Interviewer: The surface this minibinder covers combines helices, strands and loops of a bacterial DUF6883 domain-containing protein.

The target sequence is MELPNAGSAIVTTDKLRAYLLSDAHPVGQYKALFFKNLGYDEADADILRQDLLNIAAEQEISDSQQSAYGTKYIVDGPVRTPSGNEVSIRTVWIVESGTSEPRLVTAYPI

The starting binder, 84 residues long, is MYTDKENVKILYEKIDEREKAGKKVPLYLKMVALFYEKAVENEELLKAVKEDEDVEFILNQFIKSGDEVEEFAGKAFLRQIKSV

The two are predicted to dock like this:
Amino acid sequence: MELPNAGSAIVTTDKLRAYLLSDAHPVGQYKALFFKNLGYDEADADILRQDLLNIAAEQEISDSQQSAYGTKYIVDGPVRTPSGNEVSIRTVWIVESGTSEPRLVTAYPI
Amino acid sequence: MYTDKENVKILYEKIDEREKAGKKVPLYLKMVALFYEKAVENEELLKAVKEDEDVEFILNQFIKSGDEVEEFAGKAFLRQIKSV
């Protein structure tokens, strides 16, 4: 089963620059460390965005979880990192109640 | 029952044993071990982790994973988060 409306999935600039790739976010900085070890800098935010969107578009849902807020979907997929390695990334998306577009909640290498 | 400092050490020992045995150690397990280590010595980080929905989501996945080391890490760190 594919992520609903995957072609309209959203990865916000704040999620990328202020969390996943940020050296300053109190929690995000530790996820950013792992992305940086894979070769993603803050300058690579657009590359990371596209890699995450490609996972959403190309891979099947690994799991889903319904709640009062909406449905979260786990979508795992490979990327070829800027360092030249192939790694698997877990992406977590939400379709909030009353919306149709998946929005990135978080991502981390697996 | 061990302290959080002791649990961090035990977690790193479990990870090291797997690597020496040639077993796969997923990157997210190493990421969680780093979060736990830093949170033990940094109350500001622990507070931020308690408020971050993503970390608790990850730890609950670890507890359900069926992997002994992931379950250990998830239970230990989640207990610290909820105890403060």
């Amino acid at each position: 089963m594919e992520l609903p409306n995957a072609g309209s999935a959203i990865v916000t600039t704040d999620k990328l620059r202020a969390y996943l790739l940020s050296d300053a976010h109190p929690v995000g900085q530790y996820k950013a460390l792992f992305f940086k070890n894979l070769g993603y800098d803050e300058a690579d935010a657009d590359i990371l965005r596209q890699d995450l969107l490609n996972i959403a578009a190309e891979q099947e849902i690994s799991d889903s979880q319904q709640s009062a807020y909406g449905t979260k979907y786990i979508v795992d997929g490979p990327v070829r990192t800027p360092s030249g390695n192939e790694v698997s990334i877990r992406t977590v998306w939400i379709v909030e109640s009353g919306t149709s577009e998946p929005r990135l909640v978080t991502a981390y290498p697996i | 029952m061990y302290t959080d400092k002791e649990n961090v050490k035990i977690l790193y020992e479990k990870i090291d044993e797997r690597e020496k045995a040639g077993k796969k150690v997923p990157l997210y397990l190493k990421m969680v071990a780093l979060f736990y280590e830093k949170a033990v010595e940094n109350e500001e980080l622990l507070k931020a982790v308690k408020e971050d929905e993503d970390v608790e989501f990850i730890l609950n996945q670890f507890i359900k994973s069926g992997d002994e080391v992931e379950e250990f890490a998830g239970k230990a760190f989640l207990r610290q988060i909820k105890s403060v």

How do they meet?

Designer: The binder's second helix lies against the target's Tyr30, Phe34 and Tyr108, and its third reaches target Pro26. The following loop faces target Tyr19 and Lys31, while the fourth helix covers Ile74 and Val92 on the target's strands. All structures and binding outcomes here are computed predictions, not measurements.

Interviewer: The first step changes binder tyrosine 28 to serine, in the second helix. The tyrosine rests against target Tyr108 and Ile110, with a backbone hydrogen bond to Pro109. Does this compromise recognition?

Designer: No, predicted recognition improves, and this becomes the running best. Serine keeps the same partners and backbone bond, so the contacts don't explain the gain. A small side chain may simply fit more easily here.

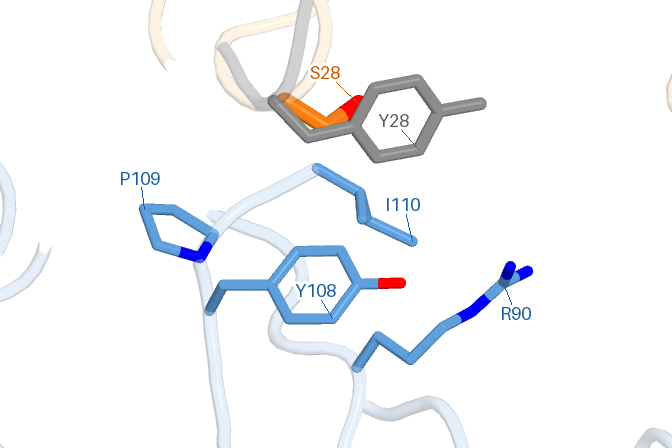
Tyrosine 28 (gray) to serine (orange), with target Arg90, Tyr108, Pro109 and Ile110 in blue. Dashes in these pictures mark polar contacts in a single prediction; a bond that most other predictions lack is treated as absent in the text.

Interviewer: In the same helix, binder Met31 touches target Lys31, Phe34 and Tyr108. Does methionine 31 to phenylalanine weaken or strengthen the grip?

Designer: It weakens the modelled grip, so methionine stays. The ring meets target Phe34 and Pro109 but leaves Lys31 and Tyr108, and binder Leu34 loses target Tyr30. A rigid ring probably cannot follow methionine's flexible path.

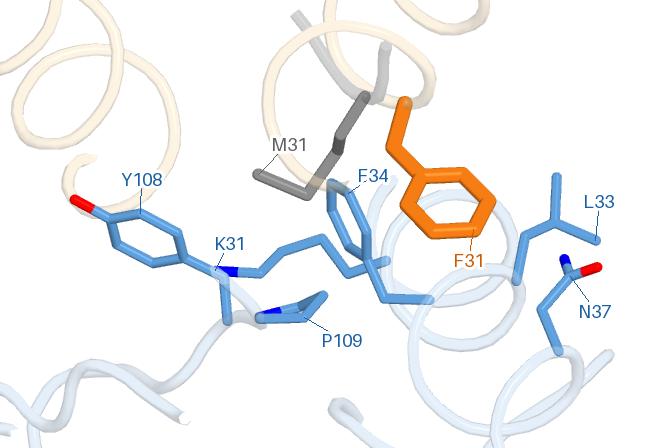
Methionine 31 to phenylalanine, with target Lys31, Phe34, Tyr108 and Pro109.

Interviewer: Next come phenylalanine 35 to methionine, in the second helix, and aspartate 52 to alanine, in the loop. The phenylalanine touches target Val27 and Tyr30; the aspartate touches Val27 and hydrogen-bonds to Tyr19. Is this a gain-of-binding variant?

Designer: Yes, the predicted gain is large, and both replacements carry forward. Methionine keeps target Tyr30, and alanine keeps Val27 without the hydrogen bond. Binder Glu53 gains a salt bridge to target Lys15 and contact with Val105, while binder Leu27 reaches target Phe34. The interface may settle more comfortably, though neither replacement can take the credit alone.

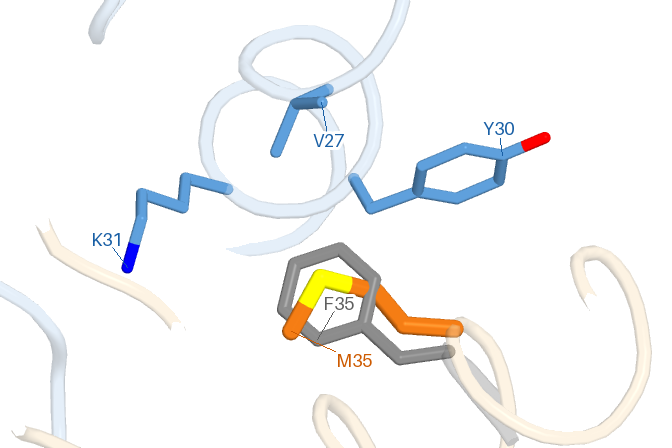
Phenylalanine 35 to methionine, with target Val27, Tyr30 and Lys31.

Interviewer: In the fourth helix, binder Phe57 covers target Lys72, Ile74 and Val92, and binder Ile58 meets target Tyr108. Would phenylalanine 57 to aspartate with isoleucine 58 to valine mature affinity?

Designer: No, expected affinity erodes, and neither is kept. Aspartate forms a salt bridge with target Lys72 but abandons Ile74 and Val92, while valine retains Tyr108. Binder Gln61 adds a hydrogen bond to target Asp63. The new polar contacts apparently cannot repay the lost hydrophobic cover.

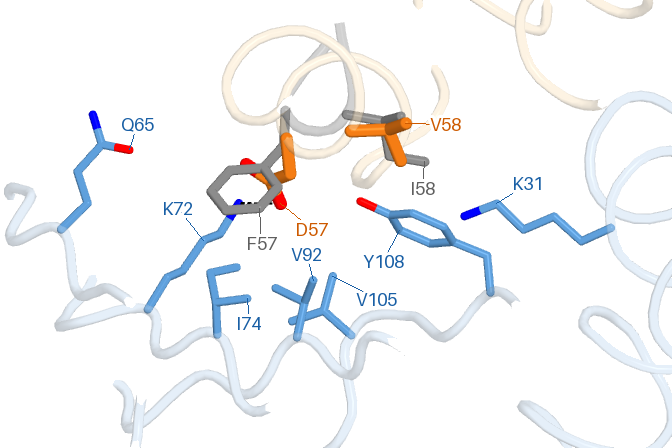
Phenylalanine 57 to aspartate and isoleucine 58 to valine, with target Lys72, Ile74, Val92 and Tyr108.

Interviewer: The binder loop's Asp54 hydrogen-bonds to target Tyr19 and Thr106 and forms a salt bridge with Lys31. Does aspartate 54 to valine compromise recognition?

Designer: Yes, predicted recognition is severely compromised, so aspartate stays. Valine merely rests on target Thr106, and binder Glu53 loses its contacts too. The likely cause is that a hydrocarbon side chain can neither accept hydrogen bonds nor balance the lysine's charge.

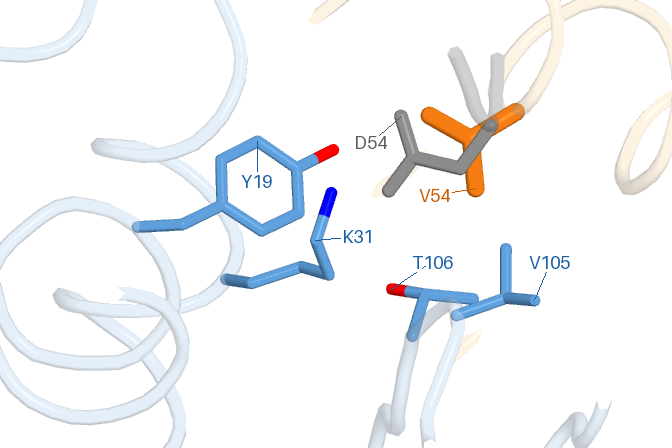
Aspartate 54 to valine, with target Tyr19, Lys31, Val105 and Thr106.

Interviewer: Back at binder Met31, which lies against target Lys31, Phe34 and Tyr108, does methionine 31 to valine loosen or tighten the grip?

Designer: It loosens the computed grip greatly, and the running best stands. Valine touches target Tyr30 and Phe34 but loses Lys31 and Tyr108. It is probably too short to span this site, and its branching near the backbone also suits helices less well.

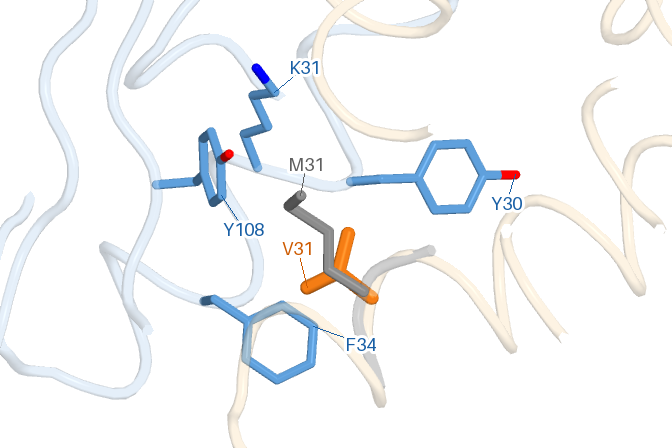
Methionine 31 to valine, with target Tyr30, Lys31, Phe34 and Tyr108.

Interviewer: Binder Ala52 touches target Val27. Should alanine 52 to asparagine be considered a gain-of-binding variant?

Designer: No, the predicted effect is neutral, and alanine remains. Asparagine keeps target Val27 and restores the hydrogen bond to Tyr19, but binder Glu53 loses its partners and binder Phe57 leaves target Lys72. The gains and losses may cancel.

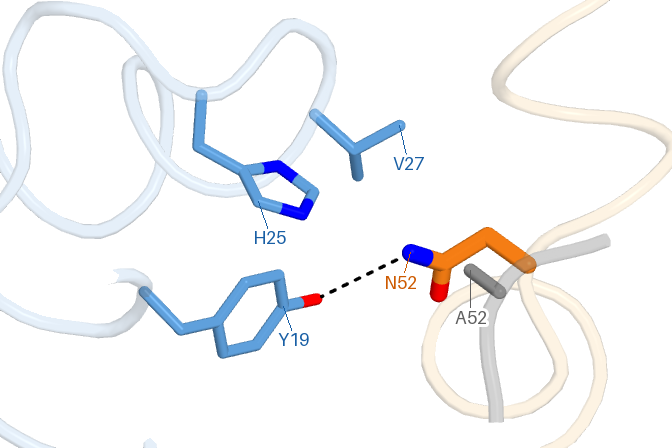
Alanine 52 to asparagine, with target Tyr19, His25 and Val27.

Interviewer: Binder Ile58 leans on target Tyr108. Would isoleucine 58 to aspartate be an affinity-maturing change?

Designer: Yes, it matures predicted affinity and joins the running best. Aspartate keeps target Tyr108 and adds a salt bridge to Lys31, while binder Phe62 also comes against that tyrosine. The lysine already pairs with binder Asp54 and seems to welcome a second carboxylate.

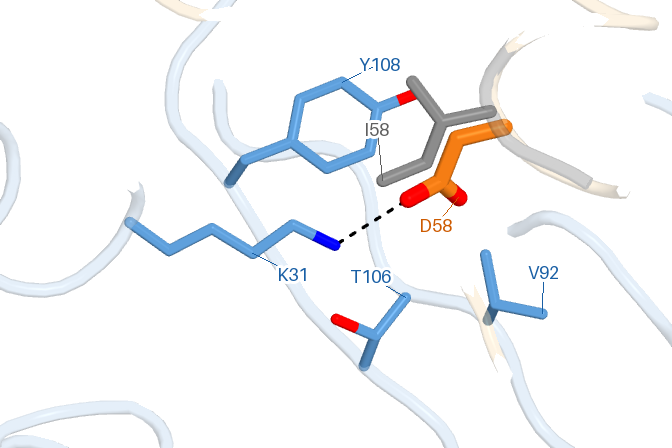
Isoleucine 58 to aspartate, with target Lys31, Val92, Thr106 and Tyr108.

Interviewer: This step combines leucine 27 to tyrosine and lysine 30 to tryptophan, in the second helix. Both old residues touch target Phe34, and the leucine also meets Leu38 and Pro109. Does recognition suffer?

Designer: No, modelled recognition is essentially unaffected, and the pair is not adopted. Both rings touch the same target residues as their predecessors, which suggests that the extra bulk finds little more to hold.

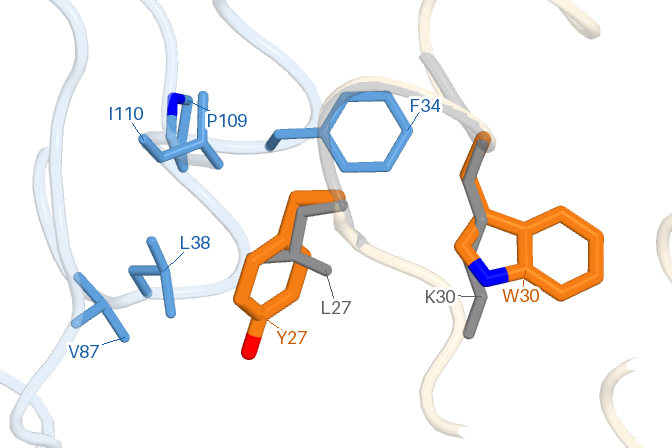
Leucine 27 to tyrosine and lysine 30 to tryptophan, with target Phe34, Leu38 and Pro109.

Interviewer: Binder Ala48, in the third helix, touches target Pro26, and binder Phe62, in the fourth, touches target Tyr108. Do alanine 48 to phenylalanine and phenylalanine 62 to leucine weaken or strengthen the grip?

Designer: Neither, the expected grip is essentially unchanged, so the running best stays. The new phenylalanine still meets only target Pro26, and the leucine has no consistent partner. Both effects could be small, or they could offset each other.

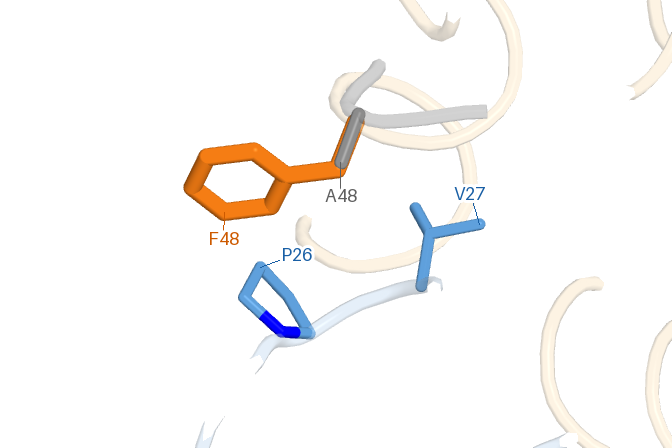
Alanine 48 to phenylalanine, with target Pro26 and Val27.

Interviewer: Consider serine 28 to isoleucine together with methionine 31 to valine. The serine touches target Tyr108 and Ile110 and bonds to the Pro109 backbone; the methionine meets target Lys31, Phe34 and Tyr108. Does this variant gain binding?

Designer: No, it loses a great deal of predicted binding and is set aside. Isoleucine touches target Phe34 and Tyr108 without the backbone bond, and valine again loses Lys31 and Tyr108. Binder Leu27 and Lys30 shed contacts as well. The valine is very costly alone, so isoleucine's share is uncertain.

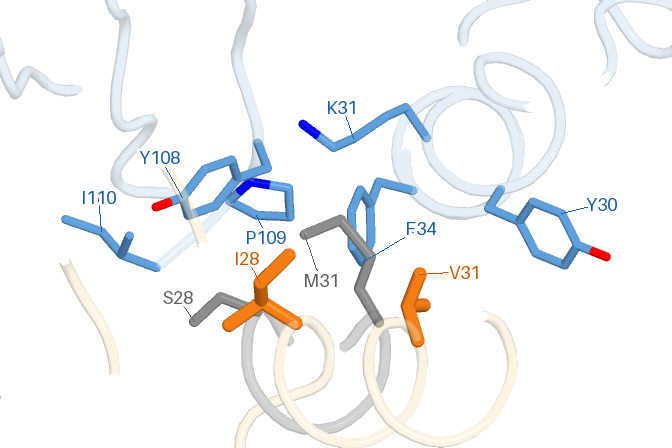
Serine 28 to isoleucine and methionine 31 to valine, with target Phe34, Tyr108, Pro109 and Ile110.

Interviewer: Binder Leu27 sits against target Phe34, Leu38 and Pro109, while binder Asp58 pairs with target Lys31 and touches Tyr108. Would leucine 27 to aspartate with aspartate 58 to isoleucine mature affinity?

Designer: No, computed affinity erodes sharply, and neither carries forward. Position 27 loses target Leu38, position 58 loses its salt bridge, and binder Phe62 leaves target Tyr108. Undoing the earlier gain probably accounts for part of this, and a charge on a hydrophobic patch may add to it.

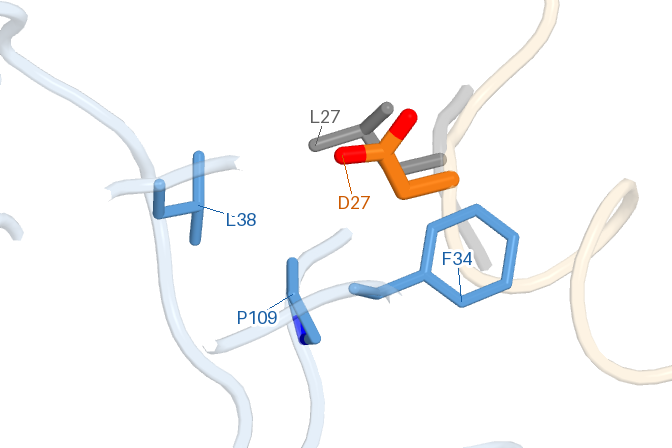
Leucine 27 to aspartate, with target Phe34, Leu38 and Pro109.

Interviewer: Binder Ser28 has its backbone bond to target Pro109, between Tyr108 and Ile110. Does serine 28 to tryptophan compromise recognition?

Designer: Yes, predicted recognition suffers badly, so serine stays. Tryptophan still touches target Tyr108 and Ile110, but the backbone bond disappears, and binder Leu27 loses target Leu38. Tyrosine can keep that bond, so perhaps the wider double ring pushes the backbones apart.

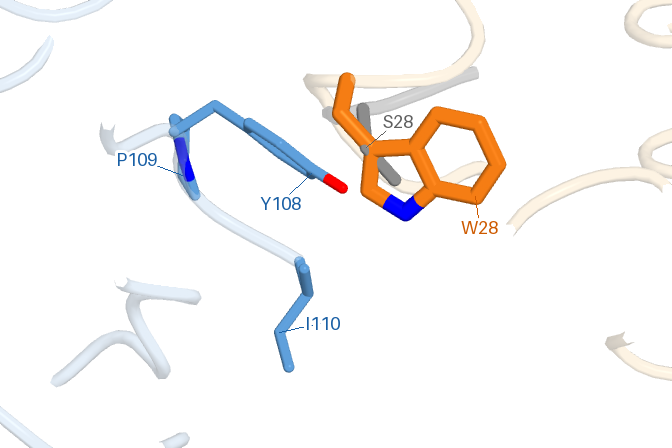
Serine 28 to tryptophan, with target Tyr108, Pro109 and Ile110.

Interviewer: In the running best, Phe57 covers target Gln65, Lys72, Ile74 and Val92. What does phenylalanine 57 to tryptophan do to the grip?

Designer: It weakens the modelled grip, and phenylalanine remains. Tryptophan keeps target Lys72, Ile74 and Val92 and even hydrogen-bonds to Gln65, so the contacts offer no clear explanation. The larger ring may fit less well.

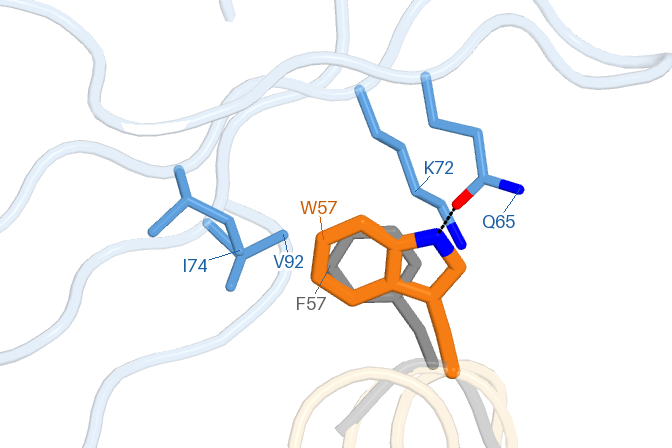
Phenylalanine 57 to tryptophan, with target Gln65, Lys72, Ile74 and Val92.

Interviewer: The binder loop's Glu53 forms a salt bridge with target Lys15 and touches Val105. Is glutamate 53 to leucine a gain-of-binding variant?

Designer: No, it is predicted to lose binding, so glutamate stays. Leucine only grazes target Lys72, and binder Phe62 loses target Tyr108. The missing charge pair probably matters, although the asparagine 52 variant loses it at no net cost.

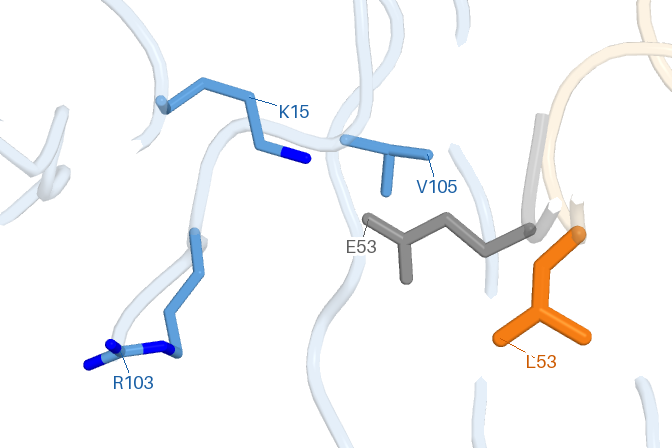
Glutamate 53 to leucine, with target Lys15, Arg103 and Val105.

Interviewer: Binder Val49, in the third helix, just brushes target Val27, while binder Asp54 bonds with target Tyr19, Thr106 and Lys31. Would valine 49 to methionine with aspartate 54 to tyrosine be affinity-maturing?

Designer: No, expected affinity falls steeply, and both are dropped. Methionine reaches target Val27 and Tyr30, and tyrosine lies against Tyr19 and Val105, but the aspartate's polar bonds vanish along with binder Glu53's contacts. Given the result with valine at 54, losing that network is the likelier cause.

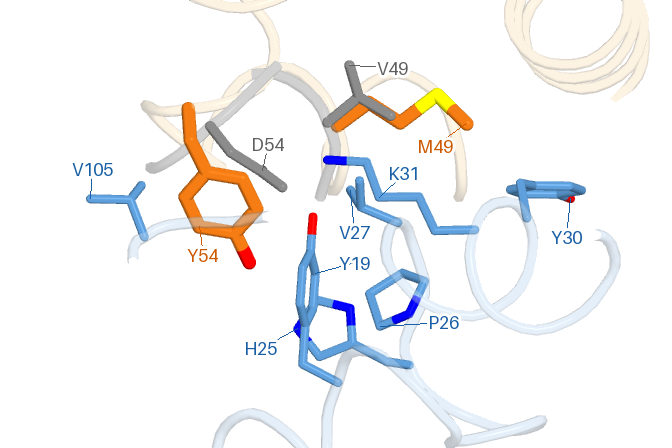
Valine 49 to methionine and aspartate 54 to tyrosine, with target Tyr19, Val27, Tyr30, Lys31 and Val105.

Interviewer: Which design ranks best overall?

Designer: The one carrying tyrosine 28 to serine, phenylalanine 35 to methionine, aspartate 52 to alanine and isoleucine 58 to aspartate. It is predicted to bind far better than the start, with a confidently modelled interface.

Its sequence is MYTDKENVKILYEKIDEREKAGKKVPLSLKMVALMYEKAVENEELLKAVKEAEDVEFDLNQFIKSGDEVEEFAGKAFLRQIKSV

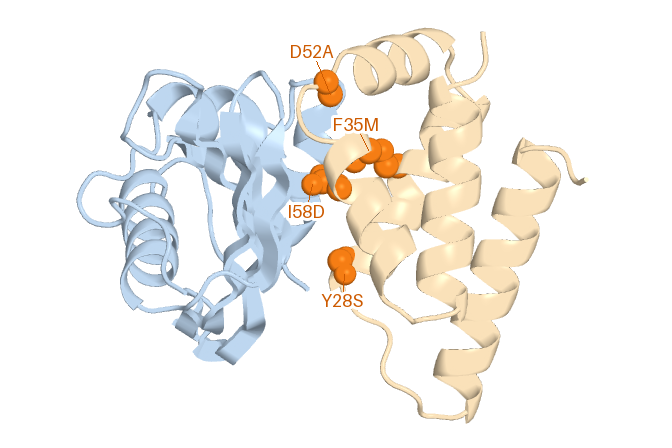
The final complex, with the target pale blue, the binder pale orange and side chains that differ from the start as orange spheres.

Interviewer: What does this target want from a binder?

Designer: The predictions favor acidic side chains facing its lysines at 15 and 31: binder Asp54 bonded to target Tyr19, Thr106 and Lys31, binder Asp58 sharing that lysine, and binder Glu53 paired with target Lys15.

They also favor hydrophobic side chains of a fitting shape: flexible methionine at 31 between target Phe34 and Tyr108, phenylalanine at 57 over target Ile74 and Val92, and probably an uncharged residue such as leucine at 27. Position 28 does best with a small serine that preserves the backbone bond to target Pro109. Methionine at 35 and alanine at 52 are favored as a pair.

They argue against giving up the aspartate at 54, shortening or stiffening residue 31, and placing tryptophan at 28 or 57. Extra bulk at 27, 30 and 48 brings no predicted gain in the combinations tried, and a new salt bridge seems a poor trade when it uncovers a hydrophobic patch.